The starting design is an 80-residue minibinder that rests two of its helices against a cyclic-phosphate processing Receiver domain-containing protein from Actinomycetes.

Target sequence: MSFVLLVDDTRTFRDGREHVRARTSREALAALGGVRQYGHGQLWLDHDLGIVGGFVDSTLPILDELARAASDGEPYPFDLVIVHTSNPVGAATIMQVLERWGYPSRRVPSGDQLVDET

Starting binder sequence: MSAREKLRRIAEEALRRIDREPDPESSQFLYGALAEAFRELGDPMMAAYKKALEIASRPEEEFKEYAKRLFRRILRRVSQ

Predicted complex (target, then binder):
Amino acid sequence: MSFVLLVDDTRTFRDGREHVRARTSREALAALGGVRQYGHGQLWLDHDLGIVGGFVDSTLPILDELARAASDGEPYPFDLVIVHTSNPVGAATIMQVLERWGYPSRRVPSGDQLVDET
Amino acid sequence: MSAREKLRRIAEEALRRIDREPDPESSQFLYGALAEAFRELGDPMMAAYKKALEIASRPEEEFKEYAKRLFRRILRRVSQ
């Protein structure tokens, strides 16, 4: 078993796998530390996270933190960062940051392994 | 260092941080500390992380009150 962090405001895994789900960038930033305690794991990123407190939320703050940690020589020890957003500009942005900072990454089709929780 | 002593230090540090102005490092520390507390109380590893995030996502006053009770309970437990 590995640590699985899903960053998605509306969806969950179709197969019901055990995971931590962060619905907002604030929740995701707090939960990132779990992969360090676990020692390895997966990160699943969307781009658009809806409206939080009247403001548009996104995964950009998570990307900033991944970059910061890597630039400090202590990247988060994710085995794989999976990009599952249907937003093509968002996906390209996320993939470029991940590749720049050496995080193993893969883009998957939106909705392939995720379903709306509601 | 023993598992009990490590957990005592974690709980003490969490109580020191819980009333400070929030910053990203303290938020990650408190998330991990909550998870360690739930694991000590018997939750499976992933369940502990799920519970920790649920608590950490509460409005600030609810989070602080719950977390303080939890860490004080941990300190009492590891002192016996």

The binder's second helix lies along a target helix, where binder Gln28, Tyr31, Gly32 and Glu36 meet the stretch from target Leu29 to Gln37. The binder's third helix presents Met45, Met46, Tyr49, Lys50, Leu53 and Ser57 to that same target helix and to the neighbouring surface around target Phe3 and Val20.

All structures and outcomes here come from computation, and none is measured at the bench. Each trial makes one swap in the best binder so far, called the reference.

Trial 1 changes alanine 47 to valine on the third helix, where the alanine only grazes target Glu18. Predicted affinity falls. The valine finds no lasting partner, although binder Tyr49 gains a contact with target Gly34. These contacts do not explain the loss.

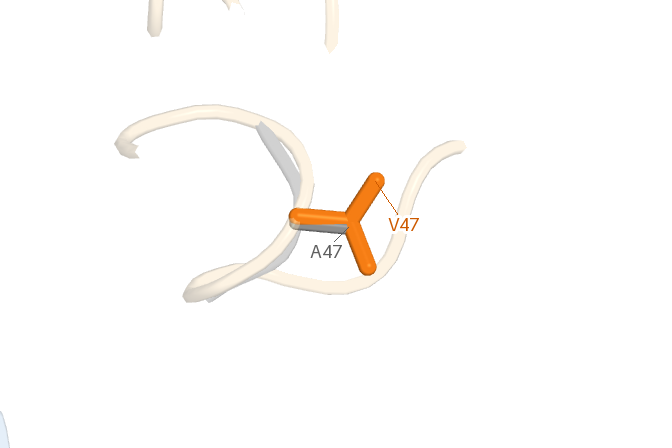
Alanine 47 to valine, with the old side chain in gray and the new in orange; target residues, blue in close-ups, are too distant to appear here. Dashes in these pictures mark polar contacts in a single prediction; only those that persist from model to model count as bonds in the text.

Trial 2 swaps leucine 53 to tyrosine. The leucine sits between a strand and a helix of the target, against Val20, Ala22, Glu27 and Ala31. The variant is a far poorer predicted binder, and it cannot be placed reliably on the target. A large aromatic ring with a polar tip probably does not fit among these mostly small, nonpolar side chains.

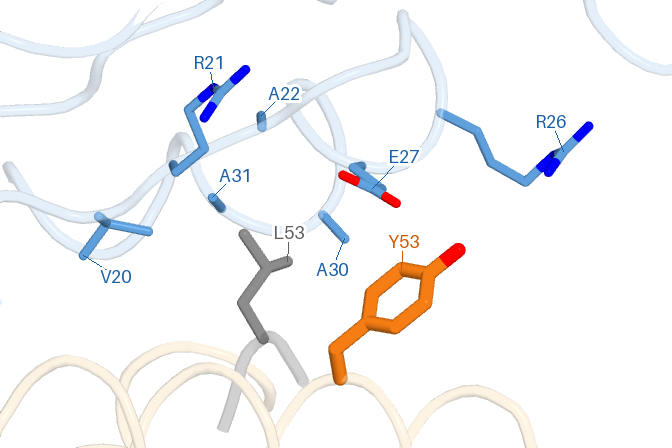
Leucine 53 to tyrosine, with target residues including Val20, Ala22, Glu27 and Ala31.

Trial 3 changes methionine 45 to arginine, at a third-helix position that leans on target Tyr38. The modelled interaction gets stronger, and this design becomes the reference. Arg45 keeps the tyrosine contact and adds a hydrogen bond to the backbone of target Gln37, while binder Tyr49 picks up target Gly34. Arginine plausibly suits the site because its long stem can pack as methionine does while its tip donates hydrogen bonds.

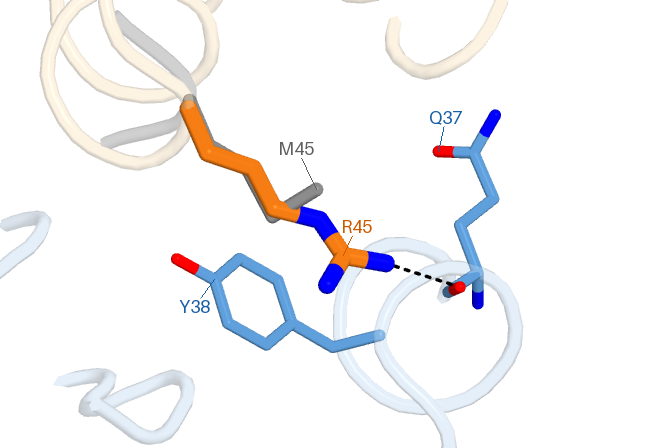
Methionine 45 to arginine, beside target Gln37 and Tyr38.

Next door, trial 4 swaps methionine 46 to tryptophan. In the reference, this methionine touches target Met1, Phe3, Glu18, His19 and Tyr38. The design is predicted to bind much more weakly, and no dependable arrangement of the complex emerges. A flexible methionine may follow this uneven surface in a way that a rigid double ring cannot.

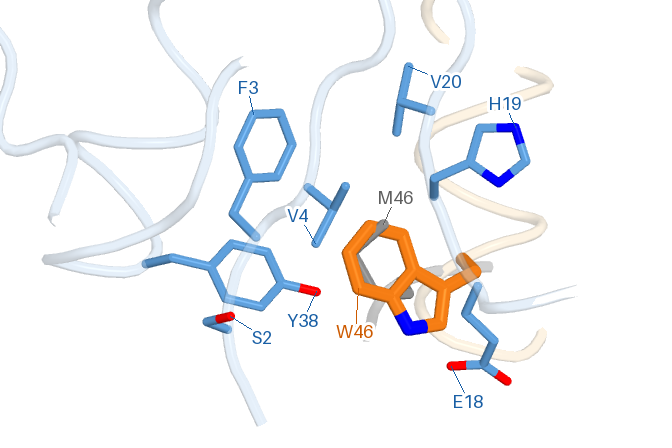
Methionine 46 to tryptophan, with target residues including Phe3, Glu18, His19 and Tyr38.

Trial 5 moves to the second helix and changes glutamate 36 to isoleucine. The glutamate makes only glancing contact with target Gln37 in the reference. The modelled interaction gets weaker, even though the isoleucine does settle against Gln37. Its branching close to the backbone may suit the helix less well, or the lost charge may matter.

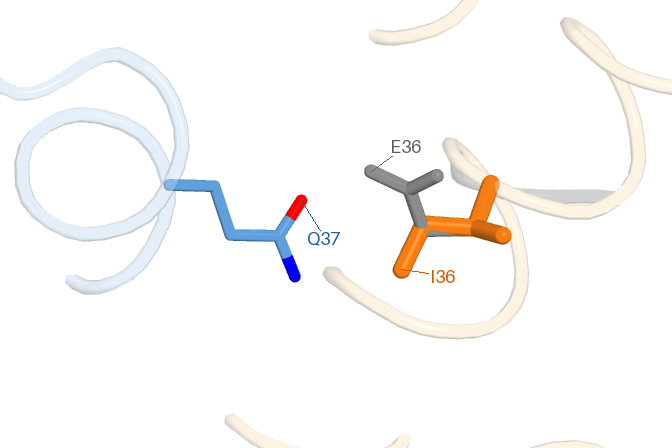
Glutamate 36 to isoleucine, next to target Gln37.

Trial 6 swaps the same lightly engaged glutamate 36 to asparagine. The result is a poorer predicted binder. Asparagine also just brushes target Gln37, so the contacts offer no explanation. Both replacements remove a negative charge and generally favor helices less than glutamate does, and either property could account for the shared outcome.

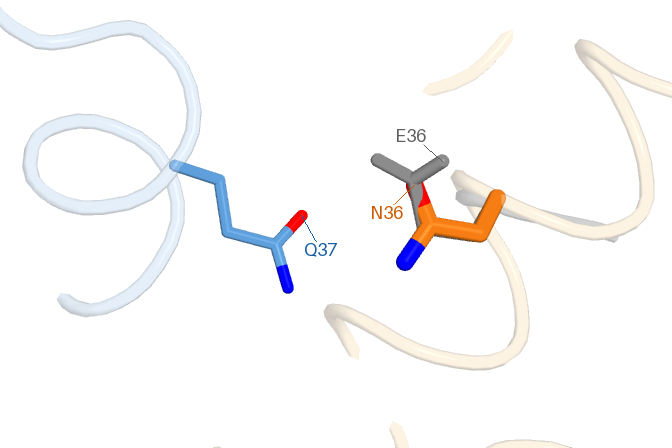
Glutamate 36 to asparagine, next to target Gln37.

Trial 7 changes glycine 32 to leucine on the second helix, where the glycine's backbone hydrogen-bonds to target Gln37. Predicted affinity is essentially unchanged, so the reference keeps its glycine. The leucine lies against target Gly33 and Gln37 without that hydrogen bond. There seems to be room for a side chain, with the added packing perhaps only making up for the lost bond.

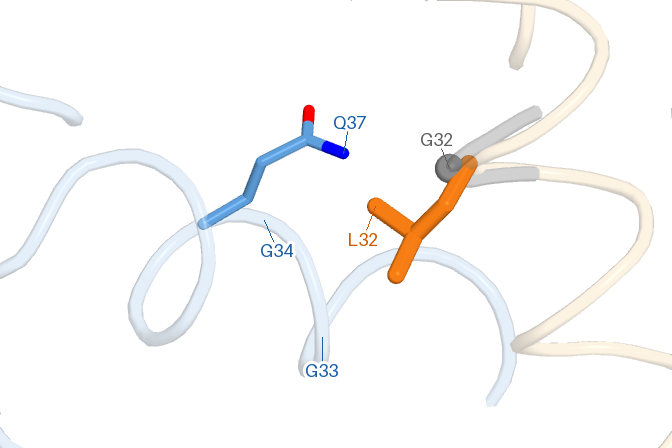
Glycine 32 to leucine, facing target Gly33, Gly34 and Gln37.

Trial 8 swaps serine 57 to glutamine. This third-helix serine sits against target Glu27 and hydrogen-bonds to it. The variant is predicted to bind more weakly. Glutamine preserves both interactions, so any cost is subtler, possibly that of holding a longer, more flexible side chain in place where a short one already reaches.

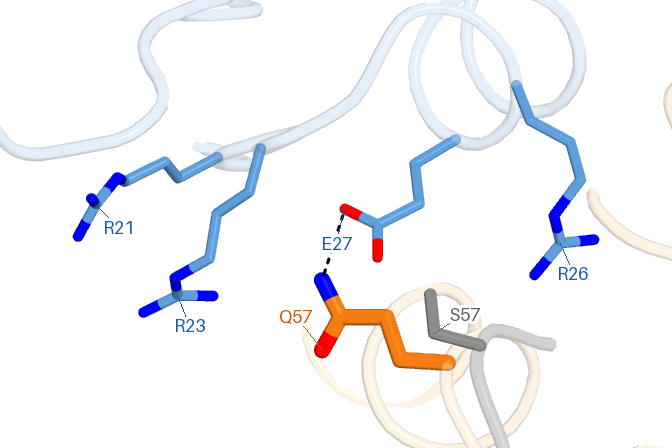
Serine 57 to glutamine, with target Arg21, Arg23, Arg26 and Glu27.

Trial 9 changes serine 57 to asparagine, again replacing the hydroxyl that bonds to target Glu27. Predicted affinity falls sharply, and the binder's position on the target becomes uncertain. Since asparagine is shorter than glutamine yet fares worse, length alone cannot be the reason. Its amide may be too bulky near the backbone and too constrained to turn toward a partner.

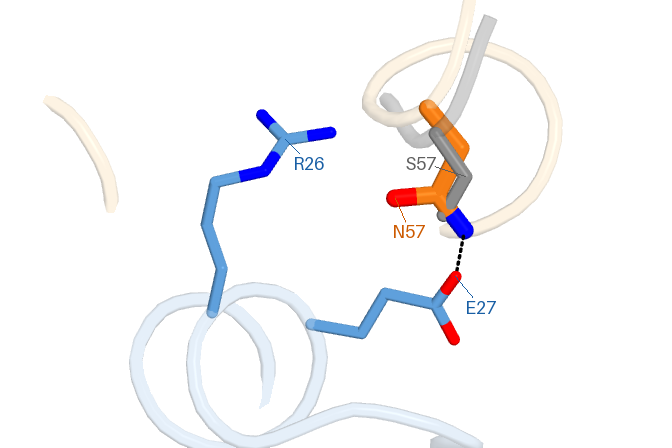
Serine 57 to asparagine, near target Arg26 and Glu27.

In trial 10 the swap is tyrosine 31 to isoleucine, on the second helix. The tyrosine covers target Ala30 and Ala31. The modelled interaction gets far weaker, leaving no trustworthy structure to inspect. Two alanines make a low, nonpolar patch, which a broad ring probably covers better than a short, branched side chain.

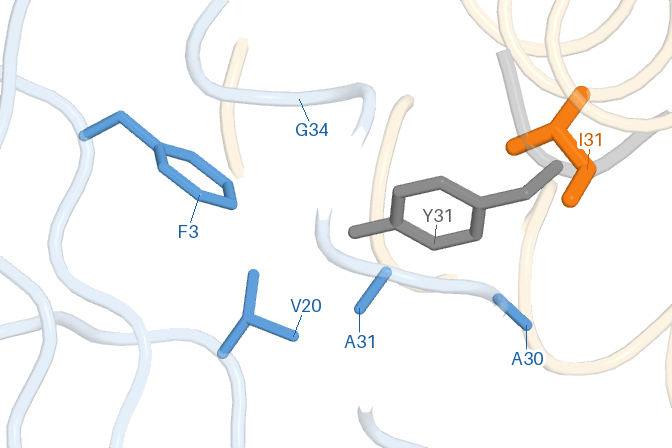
Tyrosine 31 to isoleucine, with target Phe3, Val20, Ala30, Ala31 and Gly34.

Trial 11 changes tyrosine 31 to leucine, over the same pair of target alanines. This too is a much poorer predicted binder, with no well-defined placement. Leucine is comfortable in helices, so isoleucine's awkward branching is unlikely to be the whole story. Together the two swaps suggest that the site needs tyrosine's shape or reach as well as a nonpolar surface.

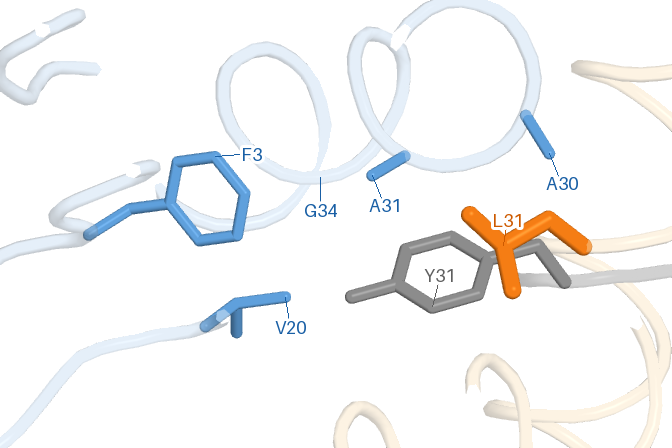
Tyrosine 31 to leucine, with target Phe3, Val20, Ala30, Ala31 and Gly34.

Trial 12 swaps glycine 32 to arginine, at the position whose backbone bonds to target Gln37. The design is predicted to bind far more weakly. Like leucine, arginine contacts target Gly33 and Gln37 without the hydrogen bond, and binder Met46 also loses touch with target Tyr38. Given that leucine is tolerated, arginine's extra length or its charge may be unsettling the fit between the helices.

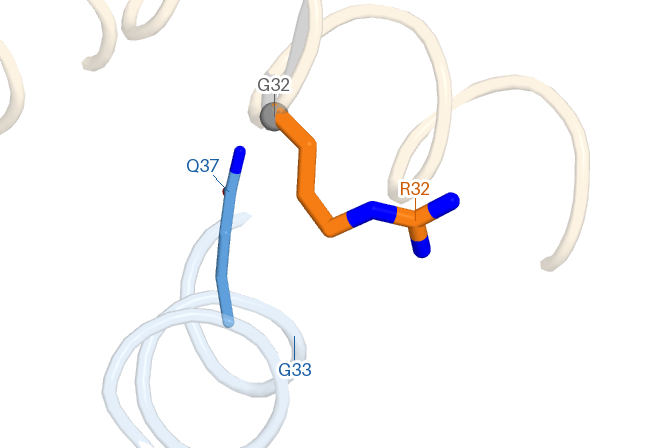
Glycine 32 to arginine, facing target Gly33 and Gln37.

Trial 13 changes serine 57 to glutamate, opposite the serine's hydrogen-bond partner, target Glu27. Predicted affinity drops steeply, and the complex cannot be modelled with any assurance. Repulsion between the two carboxylates is a likely contributor. Because the neutral amides also lose ground, the broader preference appears to be for serine's compact hydroxyl.

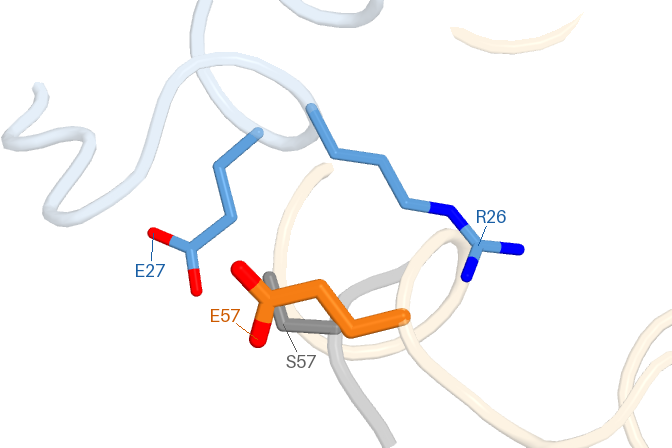
Serine 57 to glutamate, near target Arg26 and Glu27.

Trial 14 swaps glycine 32 to asparagine, where the reference still offers target Gln37 only a backbone hydrogen bond. The modelled interaction gets much stronger, and this design, which also carries Arg45, becomes the reference. Asn32 nestles against target Gly33 and Gln37 and hydrogen-bonds to the backbone of Gly33. Binder Gln28 also gains packing against target Leu32 and Gly33. A glycine leaves the target's backbone accessible, and a short amide seems to have the reach to use it. Leucine's side chain cannot form such a bond, and arginine's is probably too long.

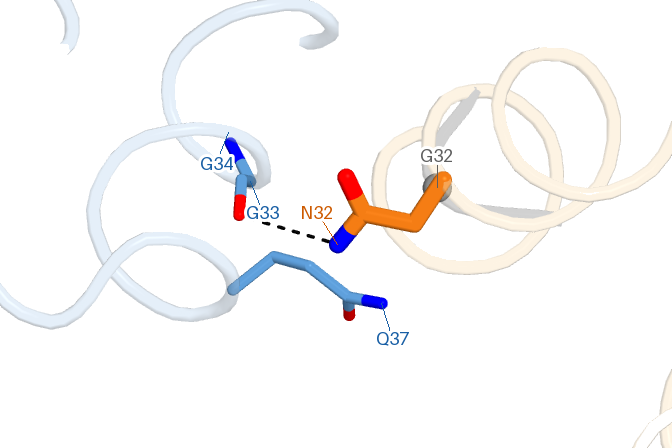
Glycine 32 to asparagine, facing target Gly33, Gly34 and Gln37.

Trial 15 makes the swap of methionine 46 to tryptophan in this new reference, where the methionine touches target Phe3, Glu18 and His19. Predicted affinity falls, though less severely than in trial 4. The tryptophan keeps those partners and adds target Val4 and Val20. Binder Asn32 gains a hydrogen bond to the backbone of target Gly34, and binder Lys50 forms a salt bridge with target Glu18. However, binder Tyr49 gives up target Gly34, Gln37 and Tyr38 and picks up Val20. The bulky ring may be dislodging Tyr49 from the target helix, at a cost that the new contacts do not repay.

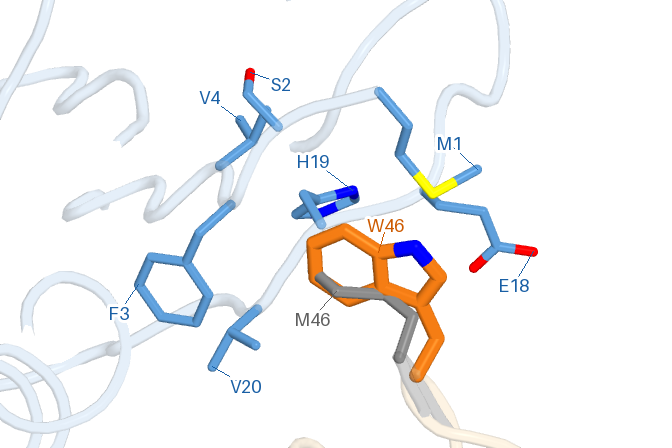
Methionine 46 to tryptophan, with target residues including Phe3, Val4, Glu18, His19 and Val20.

Trial 16 changes serine 27 to valine on the binder's second helix, where the serine scarcely reaches target Ala30. The variant is a far poorer predicted binder. Valine makes fuller contact with Ala30, but binder Gln28 loses its contact with target Leu32. The branched side chain may keep its neighbour from seating closely, although so small a change in contacts hardly explains so large a loss.

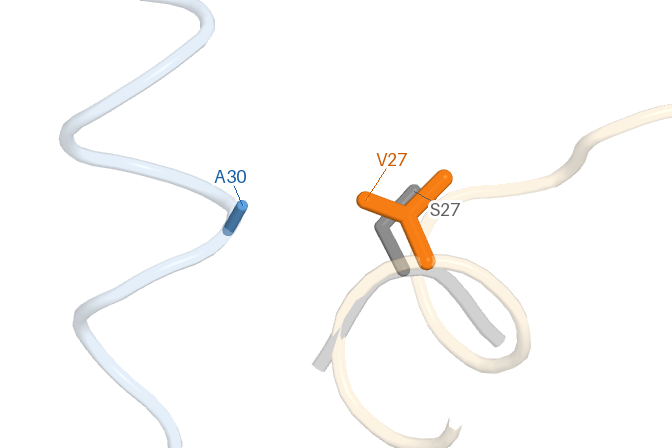
Serine 27 to valine, beside target Ala30.

The best design overall is the one from trial 14. It carries methionine 45 to arginine and glycine 32 to asparagine, is predicted to bind far more tightly than the start, and has a confidently modelled interface.

Final binder sequence: MSAREKLRRIAEEALRRIDREPDPESSQFLYNALAEAFRELGDPRMAAYKKALEIASRPEEEFKEYAKRLFRRILRRVSQ

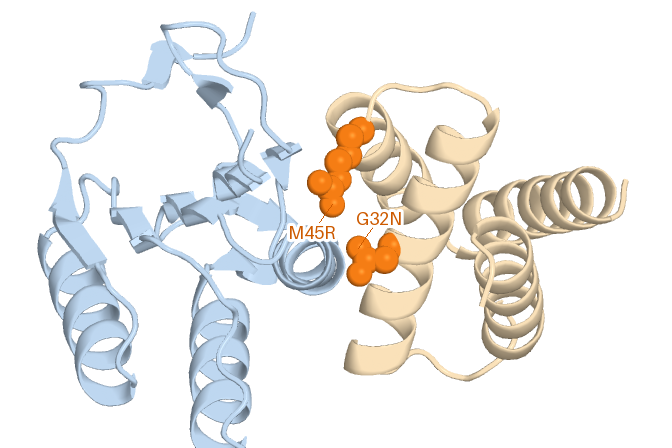
The whole final complex, with the target in pale blue, the binder in pale orange, and the changed side chains, Asn32 and Arg45, as orange spheres.

On the binder's second helix, the predictions favor a close fit with polar groups that reach the target's backbone. Asn32 bonds to target Gly33, while Gln28, which no trial varies, bonds to the backbone of target Leu29 and to Tyr76. Binder position 31 prefers tyrosine's ring over target Ala30 and Ala31. On either side, serine at binder position 27 and glutamate at 36 do better than the alternatives tried.

On the third helix, the predictions favor flexible Met46 against target Phe3, Glu18 and His19, aliphatic Leu53 among target Val20, Ala22 and Ala31, and small, polar Ser57 beside target Glu27. Arginine is preferred at binder position 45, against target Tyr38, though its hydrogen bond to target Gln37 is absent from the final model and may not be the source of its advantage. Binder Tyr49 and Lys50 complete this face but are not themselves varied.

The swaps to avoid, by these predictions, are large aromatics at binder positions 46 and 53, aliphatic replacements at 31, arginine at 32, amides or a negative charge at 57, and valine at 27 or 47. Added contact alone is a poor guide on this surface: both swaps that raise predicted affinity combine packing with a hydrogen-bond donor placed near the target's backbone.